# Shaping an antibody against an OmpR/PhoB-type domain

An arginine juts from a helix of the target, an OmpR/PhoB-type domain-containing protein from Massilia, and meets three light-chain residues of our starting antibody. Every structure and change in binding described here comes from computation rather than measurement.

Target: MMGTMTRDERAGYTLSFADFDIEPRLRRLSRGGAVVRIGARAFDILWLLAEAPGQVLEHRYLLERAWAGRVVGEANLRVQIAALRRALDVEGVERYILNVPGRGYLLTAAVVRR

Starting design: VH: EVQLVESGGGLVKPGGSLKLSCTASGFTFSSSFMSWVRQTPEKRLEWVAFIFPKGDLSYYPDTVKGRFTISRDNAENTLYLQMSSLKSEDTAIYYCARDRNQYFDYWGLGTTLTVSS VL: DIQMTQSPSSLSASLGGRVTITCKASQDIDKEVAWYQHKPGKGPRLLIHYSSKLQPGIPSRFSGSGSGRDYSFSISNLEPEDVATYYCLQNIDGYSFGAGTKLELK

Numbering runs sequentially along each chain. Antibody residues are marked heavy or light; unmarked ones, like that arginine, Arg78, are the target's. Each candidate modifies the incumbent, the best design so far.

## Heavy phenylalanine 50 to proline, heavy tyrosine 59 to leucine, light aspartate 93 to leucine

Problem: Can aliphatic residues replace two rings and an acid?

Solution: The combination is predicted to be damaging, and its pose is uncertain. It removes heavy Tyr59's ring from Val100 and Arg103, and light Asp93's salt bridge to Arg78; either loss could matter.

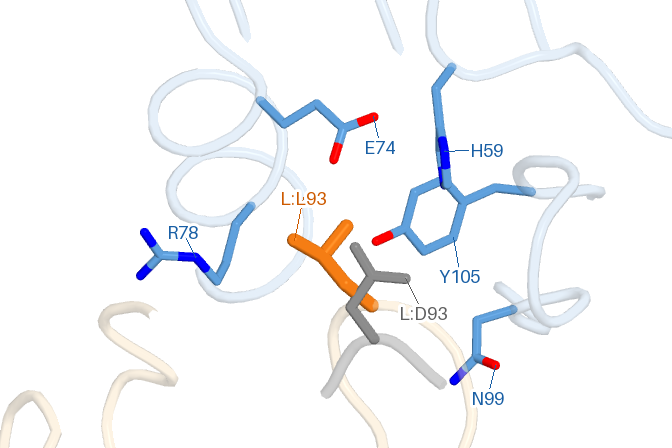
Light aspartate 93 (gray) to leucine (orange), with target Glu74, Arg78 and Asn99 in blue. Throughout, dashed lines are the polar contacts of just the one model drawn; some don't hold up in repeat predictions, and the text doesn't count them.

## Heavy glutamine 102 to aspartate, heavy tyrosine 103 to asparagine, light aspartate 30 to leucine

Problem: What if CDR-H3 gains an acid and CDR-L1 loses one?

Solution: This is predicted to be advantageous and becomes the incumbent. Heavy Asp102 turns a hydrogen bond with Arg85 into a salt bridge, and light Glu32 now pairs with Arg85 too. Light Leu30 trades an Arg86 salt bridge for broader packing along Arg78, Val79 and Ala82, while heavy Asn103 only grazes Arg95. Both charge pairing and packing plausibly contribute.

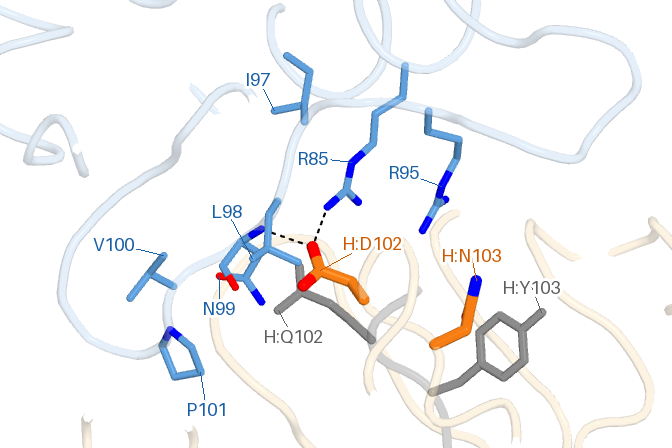
Heavy glutamine 102 to aspartate and tyrosine 103 to asparagine, with Arg85, Arg95 and Asn99.

## Heavy phenylalanine 52 to isoleucine, heavy aspartate 102 to glycine

Problem: Will smaller side chains serve?

Solution: Shrinking them is predicted to be damaging. No reliable pose emerges, but glycine cannot bridge to Arg85, and isoleucine may cover Val56 and Leu106 less fully than the ring.

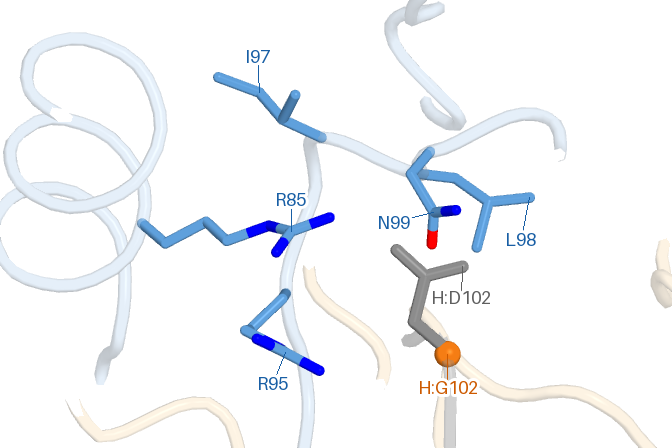
Heavy aspartate 102 to glycine, with Arg85, Leu98 and Asn99.

## Heavy aspartate 102 to tryptophan, light glutamate 32 to tryptophan

Problem: Can large aromatics replace two acids?

Solution: The exchange is predicted to be severely damaging, leaving the placement unresolved. Arg85 loses both acidic partners and Arg95 loses light Glu32, a likely cause.

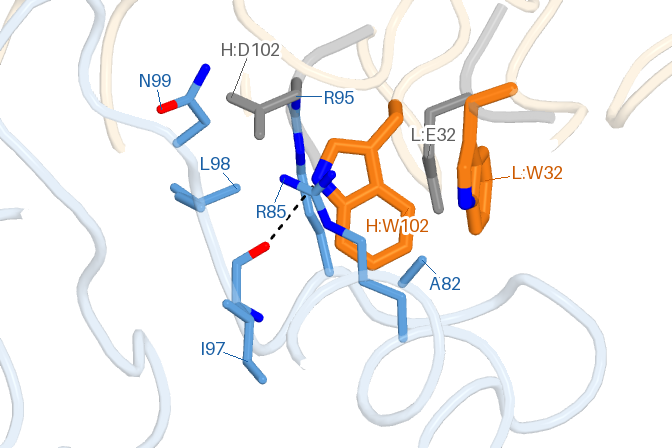
Heavy aspartate 102 and light glutamate 32 to tryptophan, with Arg85 and Arg95.

## Heavy phenylalanine 33 to leucine, light glycine 94 to aspartate

Problem: How do a CDR-H1 leucine and a CDR-L3 acid fare?

Solution: Together they are predicted to be highly damaging. In the incumbent, heavy Phe33 rests on Leu98 and Thr108, and light Gly94's backbone hydrogen-bonds to Asn99. Neither substitution can be singled out, and the new pose is unclear.

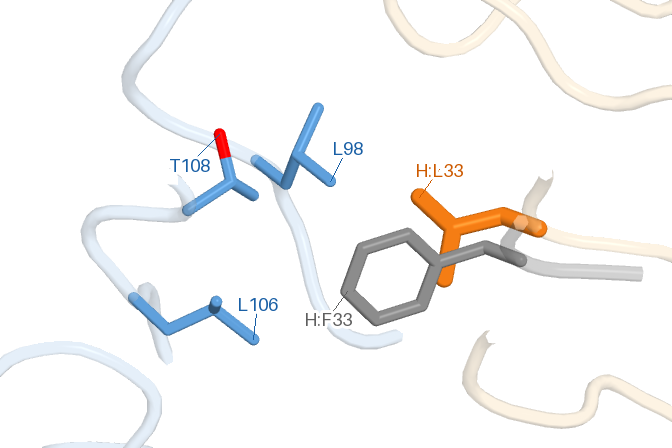
Heavy phenylalanine 33 to leucine, with Leu98, Leu106 and Thr108.

## Heavy asparagine 101 to tyrosine, heavy aspartate 102 to histidine, heavy asparagine 103 to tryptophan

Problem: Does CDR-H3 accept three consecutive rings?

Solution: This candidate is predicted to be damaging and lacks a dependable pose. The acid facing Arg85 disappears, and added bulk may disturb heavy Asn101's fit against Glu94 and Arg95.

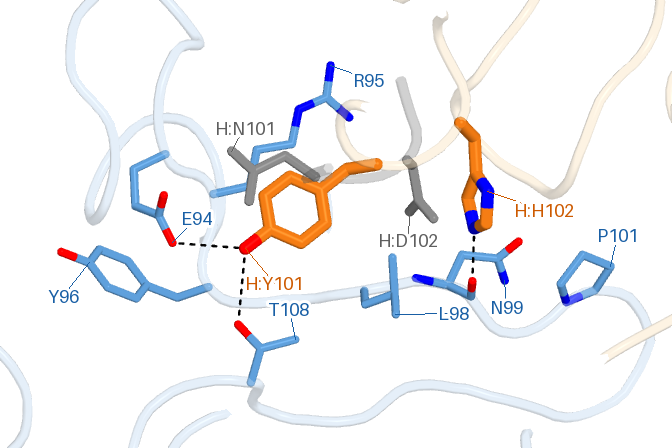
Heavy asparagine 101 to tyrosine and aspartate 102 to histidine, with Glu94, Arg95 and Leu98.

## Heavy phenylalanine 33 to methionine, light isoleucine 92 to methionine, light tyrosine 95 to phenylalanine

Problem: Are these hydrophobic residues interchangeable?

Solution: Swapping them is predicted to be severely damaging. The originals touch Leu98, the Arg78 helix and Pro101, respectively. Shape may matter, although no trustworthy structure shows how.

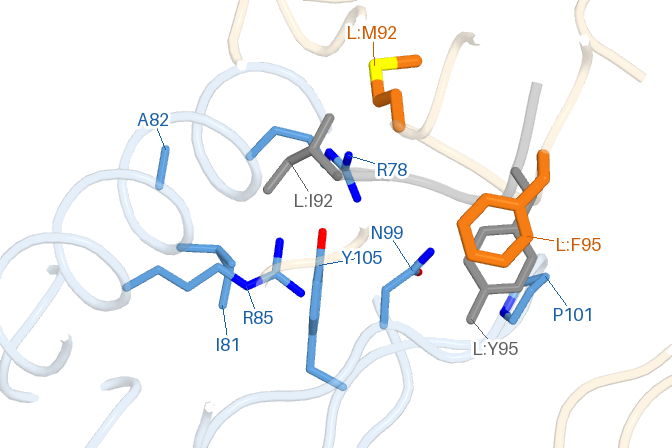
Light isoleucine 92 to methionine and tyrosine 95 to phenylalanine, with Ile81, Ala82 and Pro101.

## Heavy phenylalanine 50 to serine, heavy phenylalanine 52 to alanine, heavy asparagine 101 to glutamine

Problem: What follows from trimming CDR-H2 and lengthening an amide?

Solution: The result is predicted to be strongly damaging, with no settled pose. Removing both rings probably uncovers hydrophobic Leu98, Val56 and Leu106; glutamine might also shift the backbone hydrogen bond to Arg95.

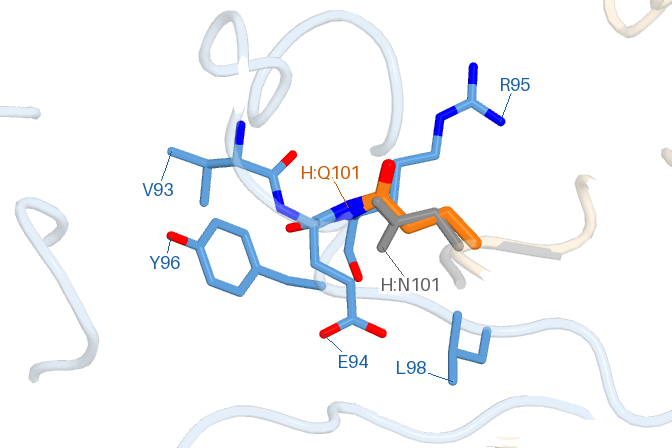
Heavy asparagine 101 to glutamine, with Val93, Glu94 and Arg95.

## Heavy leucine 57 to lysine, light lysine 53 to arginine

Problem: What do basic substitutions in CDR-H2 and CDR-L2 do?

Solution: They are predicted to be highly advantageous, and both enter the incumbent. Heavy Lys57 hydrogen-bonds to Gly54's backbone, where leucine has no lasting contact, and heavy Tyr59 gains packing against Val56. Light Arg53 keeps the Asp89 salt bridge, perhaps with better geometry from its broad charged tip.

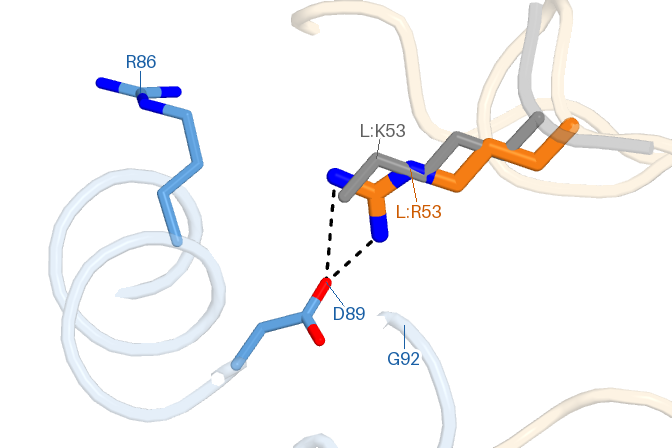
Light lysine 53 to arginine, with Arg86, Asp89 and Gly92.

## Light leucine 30 to phenylalanine, light aspartate 93 to tyrosine

Problem: Do aromatics suit these light-chain loops?

Solution: Here they are predicted to be severely damaging. Light Phe30 keeps leucine's partners, and light Tyr93 hydrogen-bonds to His59 and Glu74, but the Arg78 salt bridge goes. Light Ile92 also loses packing, and heavy Asn101 its hydrogen bond to Arg95. The losses apparently outweigh the gains.

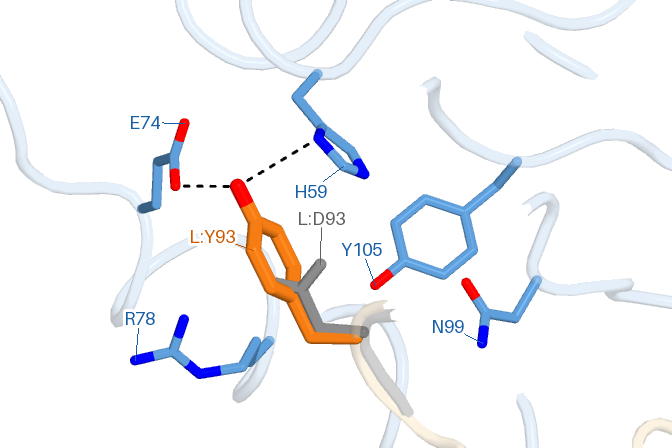
Light aspartate 93 to tyrosine, with His59, Glu74 and Arg78.

## Heavy lysine 57 to glutamine, heavy tyrosine 59 to isoleucine, light isoleucine 92 to phenylalanine

Problem: Can CDR-H2 shed a charge and a ring while CDR-L3 grows bulkier?

Solution: Doing so is predicted to be very damaging, and the complex is poorly defined. Isoleucine may not span Val56, Val100 and Arg103 as heavy Tyr59 does, and light Phe92 could crowd Ile81 and Ala82.

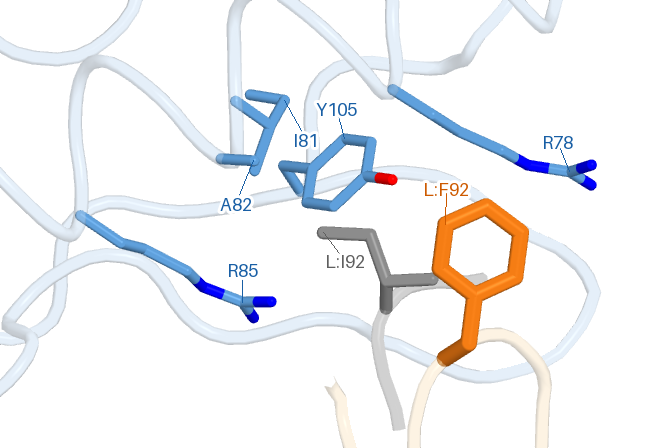
Light isoleucine 92 to phenylalanine, with Ile81, Ala82 and Arg85.

## Heavy tyrosine 59 to valine, light tyrosine 50 to lysine, light isoleucine 92 to tryptophan

Problem: What about replacing two tyrosines and adding tryptophan?

Solution: This too is predicted to be very damaging, without a clear pose. Heavy Val59 has less reach, light Lys50 may repel Arg86 where tyrosine lies against it, and tryptophan may overfill the space beside the helix.

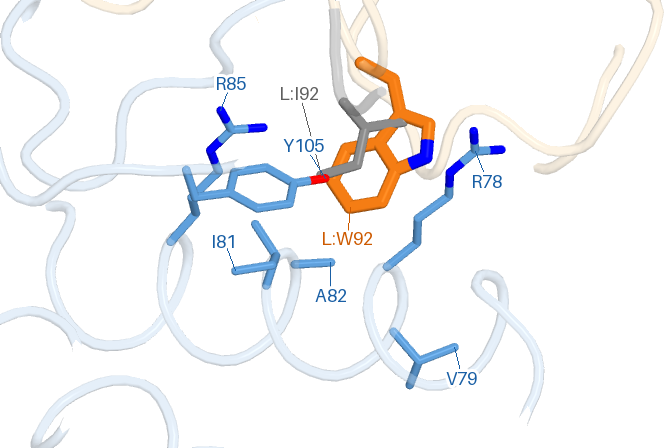
Light isoleucine 92 to tryptophan, with Arg78, Ile81 and Ala82.

## Heavy aspartate 99 to asparagine, heavy arginine 100 to tyrosine, light glycine 94 to glutamate

Problem: What if CDR-H3 drops two charges and CDR-L3 adds one?

Solution: The trio is predicted to be advantageous and is carried forward. Light Glu94 lies against Pro101 and Gly102, replacing glycine's backbone hydrogen bond to Asn99. Heavy Tyr100 exchanges a salt bridge with target Glu94 for a hydrogen bond to Val93's backbone, while heavy Asn99 makes no stable contact. CDR-H2 packing also shifts, so the benefit may be shared.

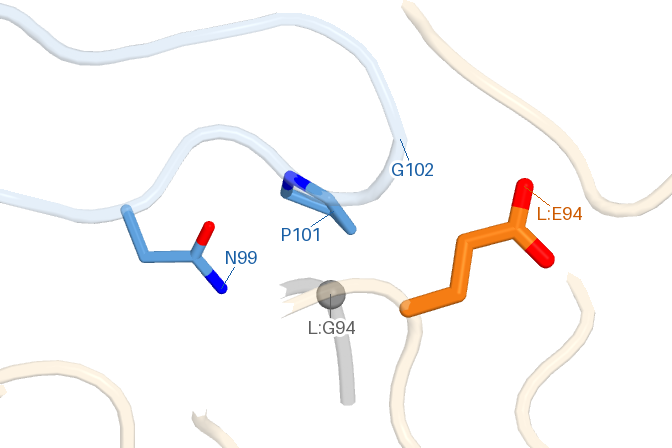
Light glycine 94 to glutamate, with Asn99, Pro101 and Gly102.

## Heavy phenylalanine 33 to leucine, light arginine 53 to threonine, light aspartate 93 to asparagine

Problem: Can two charges and a ring be spared?

Solution: Their removal is predicted to be highly damaging. The pose is doubtful, but neutral residues cannot keep the Asp89 and Arg78 salt bridges, and leucine may fit Leu98 less well.

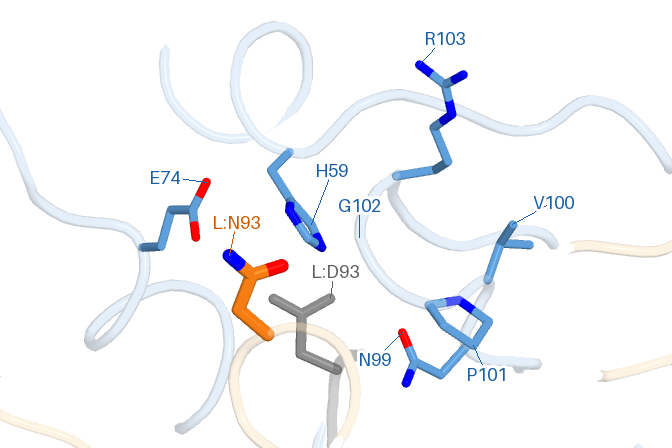
Light aspartate 93 to asparagine, with Glu74, Asn99 and Gly102.

## Heavy phenylalanine 52 to tryptophan, heavy asparagine 101 to glutamate, light glutamate 94 to methionine

Problem: How do a larger ring and a relocated acid fare?

Solution: The set is predicted to be severely damaging, with no convincing placement. Tryptophan could crowd Val56, Val100 and Leu106, and glutamate's side chain cannot donate hydrogen bonds to the Val93 and Arg95 backbone. Methionine's effect near Pro101 is unclear.

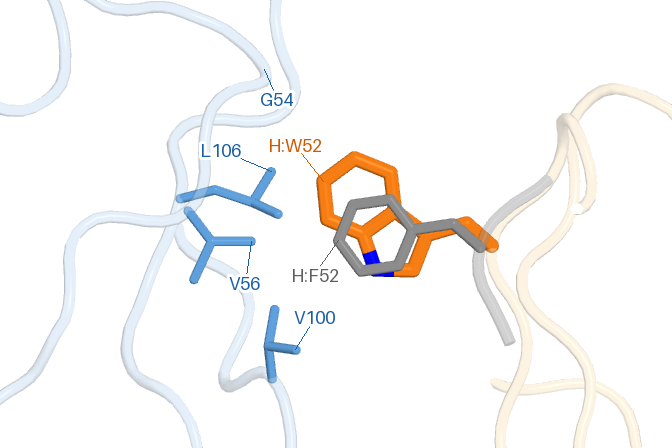
Heavy phenylalanine 52 to tryptophan, with Val56, Val100 and Leu106.

## Heavy aspartate 102 to valine, light glutamate 32 to aspartate, light glutamate 94 to phenylalanine

Problem: Can one acid shorten while two turn hydrophobic?

Solution: These substitutions are predicted to be strongly damaging, and the arrangement is uncertain. Valine forfeits salt bridges to Arg85 and Arg95, which the shorter light Asp32 may struggle to reach. Phenylalanine might crowd Pro101.

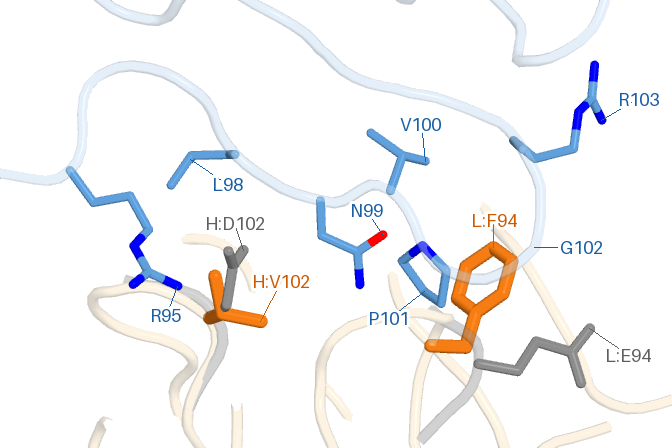
Heavy aspartate 102 to valine and light glutamate 94 to phenylalanine, laid onto the incumbent's pose, with Arg95, Asn99 and Pro101.

## What the target wants

The best design carries heavy Lys57, Asn99, Tyr100, Asp102 and Asn103, with light Leu30, Arg53 and Glu94. Relative to the start, this combination is predicted to be highly advantageous.

Final design: VH: EVQLVESGGGLVKPGGSLKLSCTASGFTFSSSFMSWVRQTPEKRLEWVAFIFPKGDKSYYPDTVKGRFTISRDNAENTLYLQMSSLKSEDTAIYYCARNYNDNFDYWGLGTTLTVSS VL: DIQMTQSPSSLSASLGGRVTITCKASQDILKEVAWYQHKPGKGPRLLIHYSSRLQPGIPSRFSGSGSGRDYSFSISNLEPEDVATYYCLQNIDEYSFGAGTKLELK

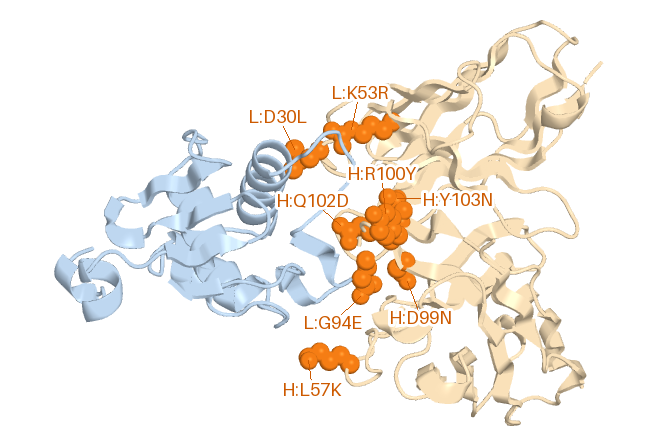
The final complex, target pale blue and antibody pale orange, with changed side chains as orange spheres.

The predictions favor matched charges: acids at heavy 102 and light 32 for Arg85 and Arg95, aspartate at light 93 for Arg78, and arginine at light 53 for Asp89. They favor aromatics at heavy 33, 50, 52 and 59 over the hydrophobic surface around Leu98 and Val100, and aliphatic residues at light 30 and 92 against the helix. Heavy Tyr100 and Asn101 supply backbone-directed hydrogen bonds, while heavy Lys57 and light Glu94 extend the packing.

They disfavor neutralizing those salt bridges, trimming those rings, or enlarging light 92. Because every candidate combines substitutions, these preferences for individual positions remain inferences.